# Shaping a Helical Minibinder Against an ANTAR Domain-Containing Protein

The target is an ANTAR domain-containing protein from *Rhodococcus*.

Target sequence: MAEMARVIQQEHGSVEGTLLSITAEAVRLIPGADHAGITLVVRNRRIESRGATDELPRRVDALQEETGQGPCLDTVWKHHSVSVPDMAREDRWPQFAPAASEAGVRSMLTFRLYTHHDHLGALNLYSDAVHGFDDADDDVGVLLATHAALALVAAEQEHNFESALATRDVIGQAKGIIMERYDLRADAAFAMLVRLSQDWHTPVTDLATKIARREPE

Starting minibinder: QDEKEEEIKRLERALELIEEILEEARKALEDAERDDDDSEEEREFYMFLKAQLRKAYRRLAKRKEKL

Co-folded model of the target and the binder:
Amino acid sequence: MAEMARVIQQEHGSVEGTLLSITAEAVRLIPGADHAGITLVVRNRRIESRGATDELPRRVDALQEETGQGPCLDTVWKHHSVSVPDMAREDRWPQFAPAASEAGVRSMLTFRLYTHHDHLGALNLYSDAVHGFDDADDDVGVLLATHAALALVAAEQEHNFESALATRDVIGQAKGIIMERYDLRADAAFAMLVRLSQDWHTPVTDLATKIARREPE
Amino acid sequence: QDEKEEEIKRLERALELIEEILEEARKALEDAERDDDDSEEEREFYMFLKAQLRKAYRRLAKRKEKL
Repeated sequence: MAEMARVIQQEHGSVEGTLLSITAEAVRLIPGADHAGITLVVRNRRIESRGATDELPRRVDALQEETGQGPCLDTVWKHHSVSVPDMAREDRWPQFAPAASEAGVRSMLTFRLYTHHDHLGALNLYSDAVHGFDDADDDVGVLLATHAALALVAAEQEHNFESALATRDVIGQAKGIIMERYDLRADAAFAMLVRLSQDWHTPVTDLATKIARREPE
Repeated sequence: QDEKEEEIKRLERALELIEEILEEARKALEDAERDDDDSEEEREFYMFLKAQLRKAYRRLAKRKEKL
């Protein structure tokens, strides 16, 4: 028991040290990056903030979890990267963006962490200036996100970030939206989602993702 | 002048880092294949990583050359 606890503690600390080194390098290599952090999406739509260079990335992760909106939630589902050139003018996330702007984020650049286990995570860069990032920063961000993904895979903690749990959460979210929008019970809302998936030849998870983002269909 | 010189240093560090990460990935793949555990999935993962890093390397090297 004590020996197993010690081994687990050592592996977790080693991964965190590597993630902190990666985010520190992001701030050094990318002129517009004033803050950086890594976001993992875990069970029950919880967000785990890793490798934060200071309190701002943790605050932004909390805002994304509180609002259910944000670029790292979108990045983990369907985009290689997400750019927010001016948070004060951002309309994709109407609850998250004003809160993030008030917290001091002027621009943001987010990169998906790729894993072979459908692992959901993101590397986030934050700037105190609007339009803080340029084209070269995309390539540096990709290399750092790749490094972070390699570190997470090597640490054997990848099982804690299974995409199946995140997929189940998005289906539940879409179900809840359908229940409210059409005044349906949960069983009927789920049946509707399945029916639409069949009629449109679209996987249920893709359809649920579109509904959860409030896209009309 | 000083801004250009600092950008060159950052690009040089990024290119060096890509080479280090590629070596780490190569060693991790060799270790995974020796353990004979899930080599096809891990091979696909490391080939994907390699492609992303090589693409980033080419773009960053080209930007440095233009400075």

All structures and binding outcomes described here are computed predictions, not measurements.

## 1. R13A/A56S/R59N

The variant R13A/A56S/R59N is predicted to diminish binding relative to the starting design, which remains the parent sequence. On the binder's first helix, alanine gives up R13's salt bridge to target E25. On the second, serine only grazes target D139, where A56 rested, and N59 replaces a salt bridge to that aspartate with a hydrogen bond. The lost charge pairs are a plausible cause, though the edits cannot be separated.

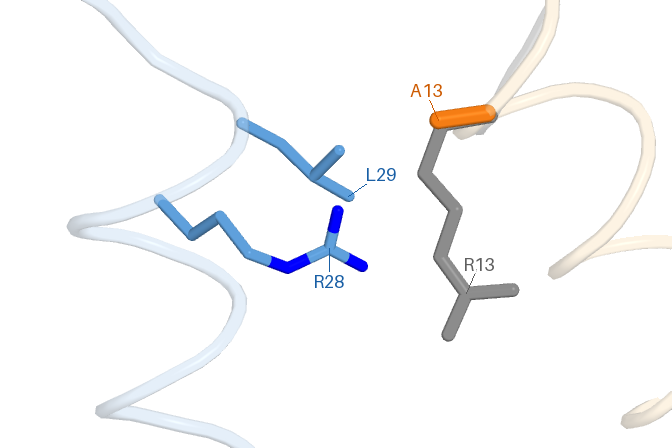
R13A near target R28 and L29, with the old binder laid onto the new pose and, as in all close-ups, the old side chain gray, the new one orange and target residues blue. Dashes in these pictures mark polar contacts in a single prediction; some don't hold up in repeat predictions, and the text doesn't count them.

## 2. L17H/F45M/L49N

Combining L17H, F45M and L49N is also predicted to diminish binding. H17 trades contact with target E25 for a hydrogen bond to H147. M45 reaches target Y114 but leaves H116 and V153, while N49 bonds to the Y114 backbone and leaves L150. Polar groups must shed water to form such bonds, so they may not repay the lost nonpolar packing.

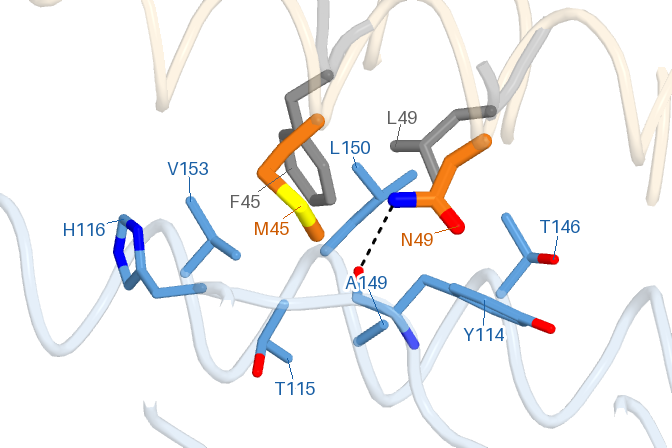
F45M and L49N with target Y114, T115, H116, T146, A149, L150 and V153.

## 3. F45L

On its own, F45L is predicted to diminish binding. The phenylalanine, on the second helix, spans target loop residues T115 and H116 and helical V153. Leucine, like methionine before it, lies against only Y114 and T115. Hydrophobicity alone seems insufficient here, and the ring's breadth probably matters.

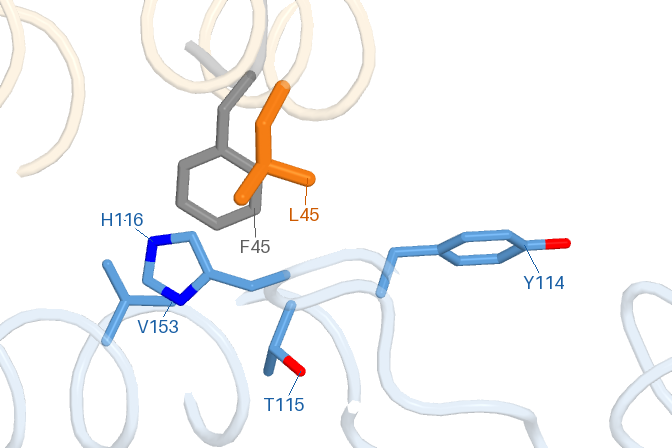
F45L with target Y114, T115, H116 and V153.

## 4. R59E

R59E is predicted to diminish binding sharply, and the variant cannot be placed reliably on the target. The arginine lies against target D139 and pairs with its charge. Glutamate would put like charges together, likely turning attraction into repulsion.

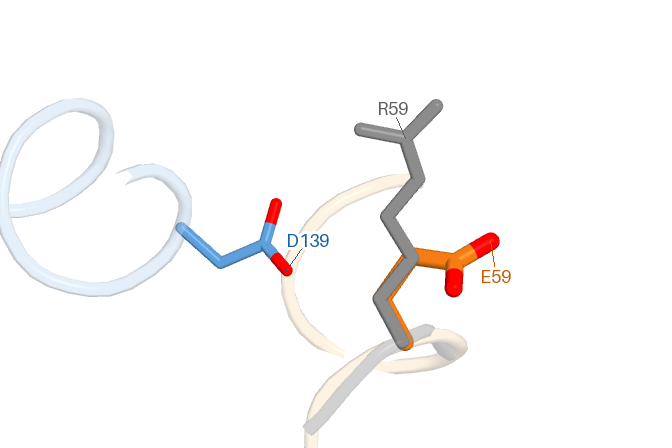
R59E beside target D139, with the variant laid onto the earlier design's pose.

## 5. R10H

With R10H, predicted binding falls steeply and the binder's position becomes uncertain. R10, early in the first helix, packs against target L29 and P31 without a salt bridge. Arginine's long chain offers nonpolar surface as well as charge, and the shorter, stiffer histidine may be unable to cover the same patch.

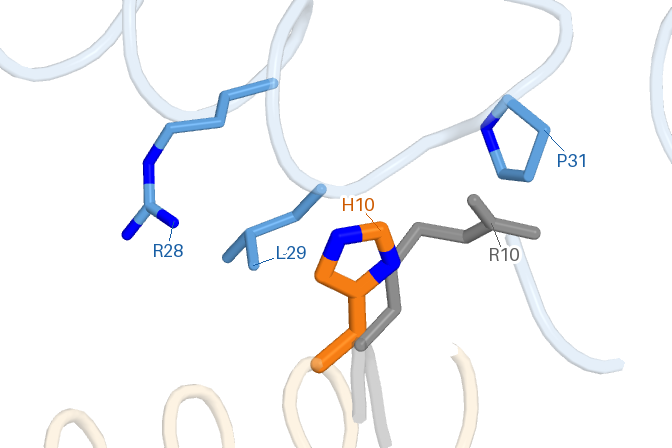
R10H with target R28, L29 and P31.

## 6. E24S/E41R/E42L

Together, E24S, E41R and E42L are predicted to diminish binding greatly. Serine loses E24's hydrogen bond to target H147. Early in the second helix, R41 adds a hydrogen bond to the backbone of target H116, and L42 settles against that histidine, which E42 only brushed. The H147 bond may matter more than these gains, but the contacts do not explain so large a drop.

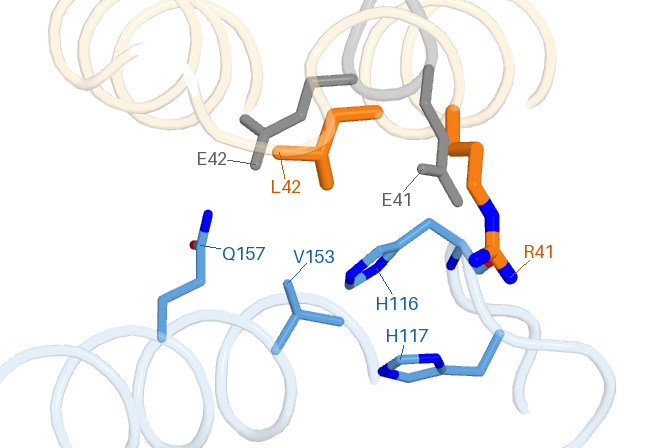
E42L and E41R with target H116, H117, V153 and Q157.

## 7. R10N

A large loss of binding is predicted for R10N. Asparagine still meets target L29 but no longer touches P31. Both shorter replacements have fared badly, suggesting that this site depends on arginine's reach, although its charge may contribute too.

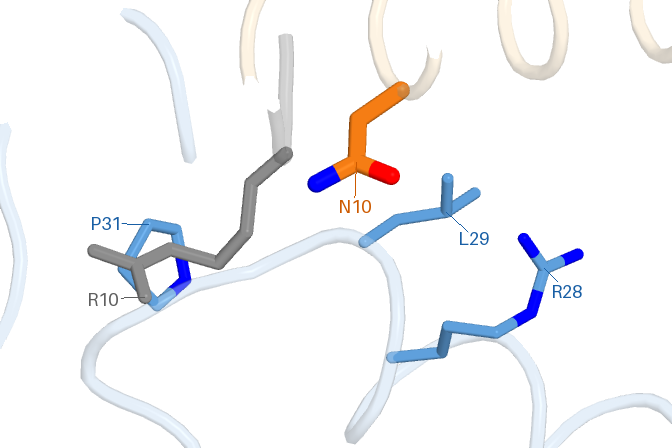
R10N with target R28, L29 and P31.

## 8. Q52L

Q52L is predicted to boost binding, and this variant becomes the parent sequence. Midway along the second helix, glutamine only skims target V142. Leucine instead packs against target Y114, which binder F48 also touches. It probably helps by extending the nonpolar cover over the tyrosine ring.

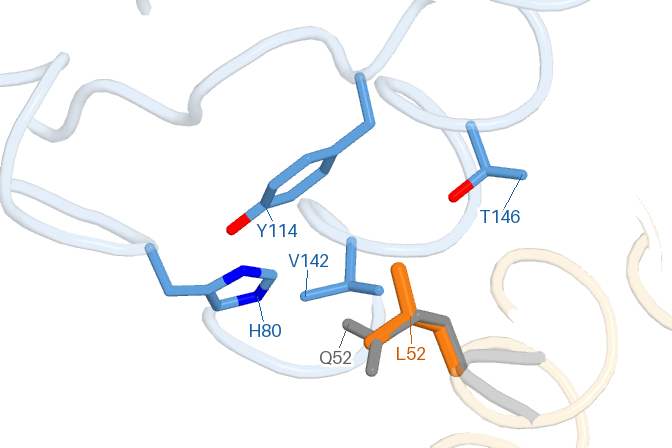
Q52L with target H80, Y114, V142 and T146.

## 9. L52E

Against the new parent sequence, L52E is predicted to diminish binding severely. Glutamate abandons target Y114 and makes only glancing contact with T146. Like the original glutamine, it fails to engage the tyrosine, and it also brings a charge that is costly to shield from water. The site appears to favor a nonpolar side chain, and L52 stays.

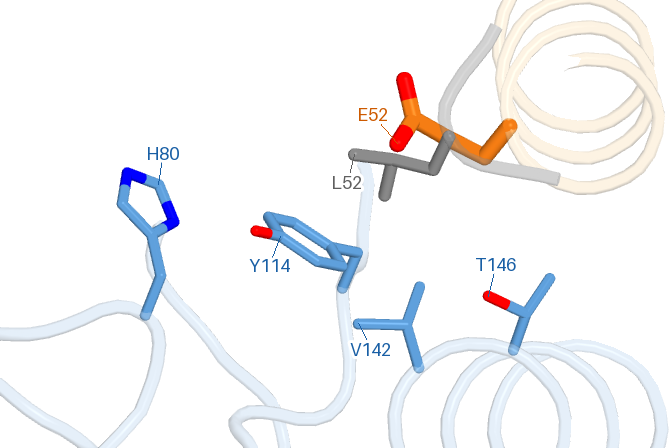
L52E with target H80, Y114, V142 and T146.

## 10. R13Y/E24R/R59K

The variant R13Y/E24R/R59K is predicted to diminish binding markedly and yields no trustworthy arrangement of the complex. Tyrosine cannot reproduce R13's salt bridge to target E25, and arginine reverses the charge of the residue that bonded to target H147. Lysine preserves the charge facing target D139. Which edit does the damage is unresolved.

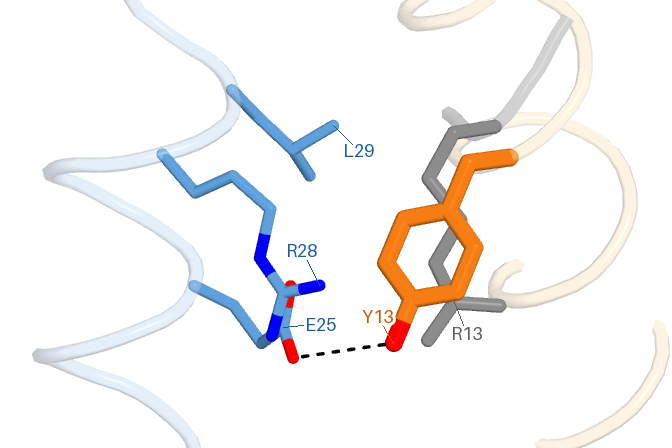
R13Y with target E25, R28 and L29.

## 11. R13K/E24Y/F48L

For R13K/E24Y/F48L, predicted binding again drops a long way, with no dependable placement of the binder. Lysine keeps the charge that paired with target E25, but tyrosine removes the carboxylate that bonded to H147, and leucine removes a ring that rested on Y114. Any of these edits could contribute.

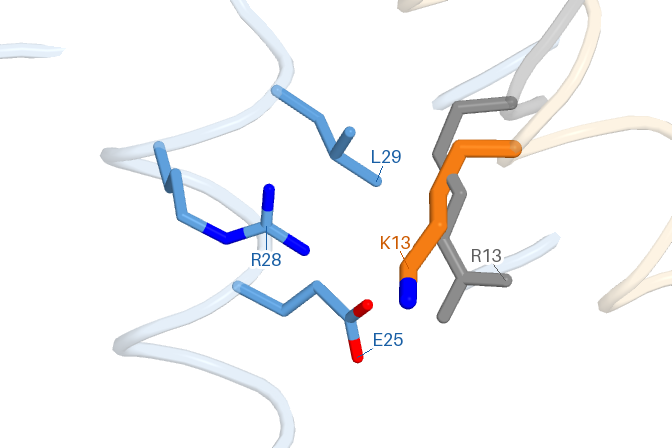
R13K with target E25, R28 and L29.

## 12. E42D/M47E/L60I

E42D/M47E/L60I is predicted to boost binding, and all three edits pass into the parent sequence. Aspartate gives up a hydrogen bond that E42 makes to target Q157 in the preceding parent, and only brushes H116. Neither residue at position 47 has lasting contact with the target. I60, late in the second helix, packs against target D139 and V140 as leucine did, while binder R63 loses a salt bridge to target D134. The contacts do not explain the gain, and no single edit can be credited.

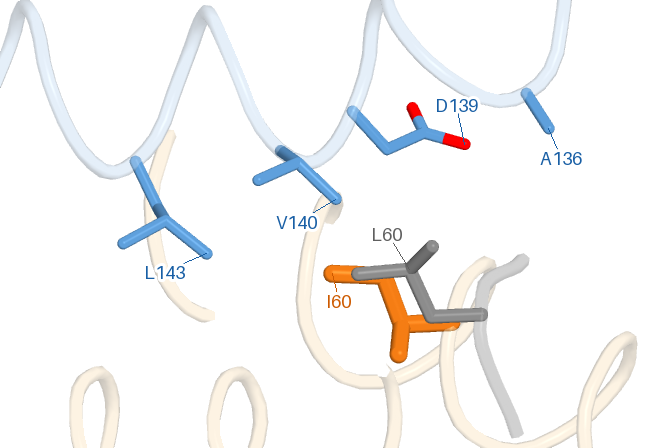
L60I with target A136, D139, V140 and L143.

## 13. R13H/E24I/R59K

The edits R13H/E24I/R59K are predicted to diminish binding. H13 stays on target L29 but reduces the E25 salt bridge to a hydrogen bond, and binder L17 loses contact with that glutamate. I24 cannot hydrogen-bond to target H147 and only grazes it and L150. K59 retains the salt bridge to target D139, so the changes on the first helix are the likelier cause.

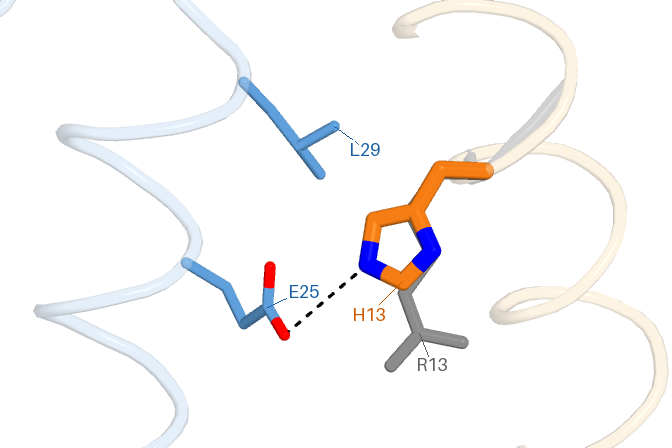
R13H with target E25 and L29, the old binder laid onto the new pose.

## 14. R59L

R59L is predicted to diminish binding heavily, leaving the structure of the complex in doubt. Leucine offers packing surface but no charge to pair with target D139. Since a neutral residue fares badly as well as an acidic one, the salt bridge itself appears important, beyond simply avoiding repulsion.

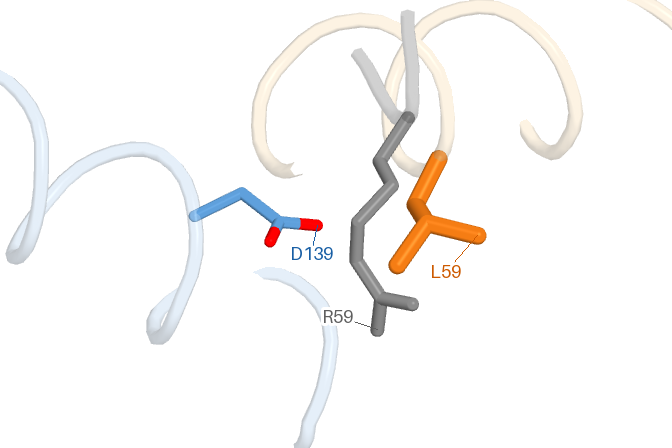
R59L beside target D139, with the variant laid onto the earlier design's pose.

## 15. E24K/D42E/F48V

Weaker binding is predicted for E24K/D42E/F48V. Lysine loses the hydrogen bond to target H147, and the restored E42 merely brushes target Q157. The small V48 no longer reaches target Y114, and binder F45 loses contact with that ring too. Both the missing hydrogen bond and the thinner cover over Y114 could be responsible.

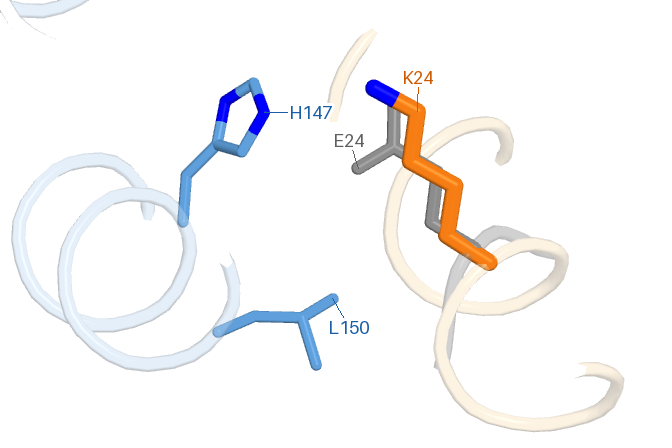
E24K with target H147 and L150.

## 16. E44R

E44R is predicted to leave binding essentially unchanged, and the parent sequence is kept. Neither side chain at this second-helix position has persistent contact with the target. That probably explains why a charge reversal, so costly at position 59, is tolerated here.

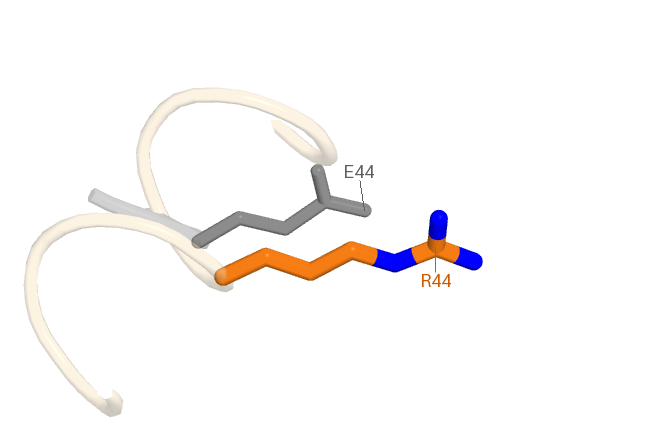
E44R, with no target residue close enough to be drawn.

## 17. I18M/Y46F/R63F

The variant I18M/Y46F/R63F is predicted to diminish binding drastically, and no credible bound arrangement emerges. In the parent sequence, I18 packs against target L143, while Y46 rests on L150 and hydrogen-bonds to Q157. R63 bonds to the backbone of target A136 and forms a salt bridge with D139. Phenylalanine can supply none of these polar links, and methionine changes the shape facing L143, but the individual costs are unknown.

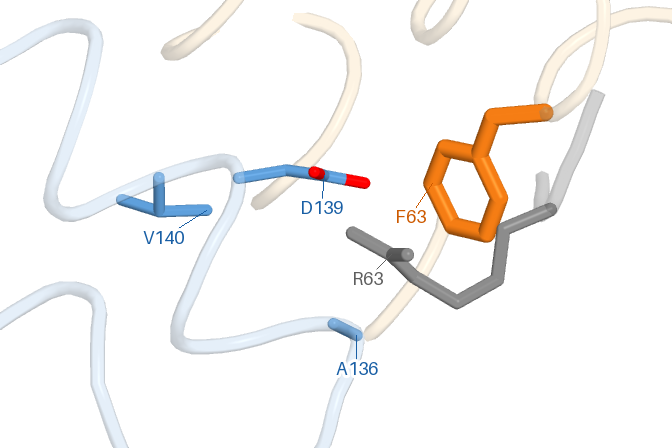
R63F with target A136, D139 and V140.

## What the target wants from a binder

The best design carries E42D/M47E/Q52L/L60I. It is predicted to bind better than the starting design, and its interface is modelled with confidence.

Final minibinder: QDEKEEEIKRLERALELIEEILEEARKALEDAERDDDDSEEDREFYEFLKALLRKAYRRIAKRKEKL

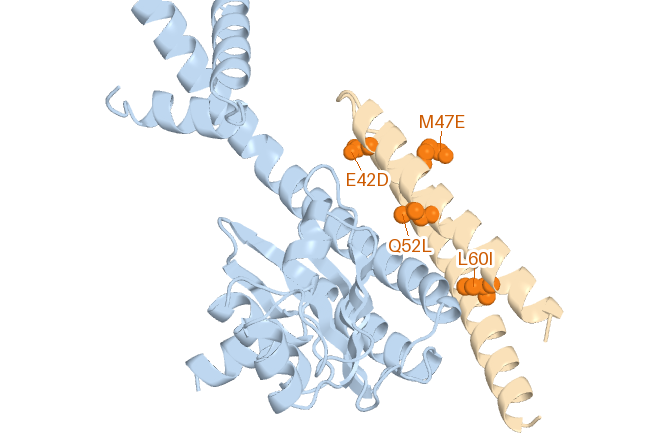
The final complex, with the target pale blue, the binder pale orange and side chains that differ from the start shown as orange spheres.

The predictions favor a nonpolar center. Binder L17, I18, L49 and L53 cover target L143, T146 and L150, while F45, F48 and L52 gather around target Y114. Single edits support a broad aromatic ring at position 45, reaching target H116 and V153, and leucine over glutamine or glutamate at position 52.

Around this center, the predictions favor long, well-matched polar side chains. The clearest cases are arginine at binder position 10, across target L29 and P31, and a positive charge at position 59, facing target D139. Binder R13 opposite target E25, E24 at H147, Y46 at Q157 and R63 at A136 and D139 also look worth keeping, although they were changed only alongside other edits. The same caution applies to D42, E47 and I60, which are favored only as a set.

The predictions argue against shortening R10, shrinking F45, placing an acid at position 52 or removing the positive charge at position 59. New hydrogen bonds are no guarantee of better predicted binding when they displace existing packing or charge pairs.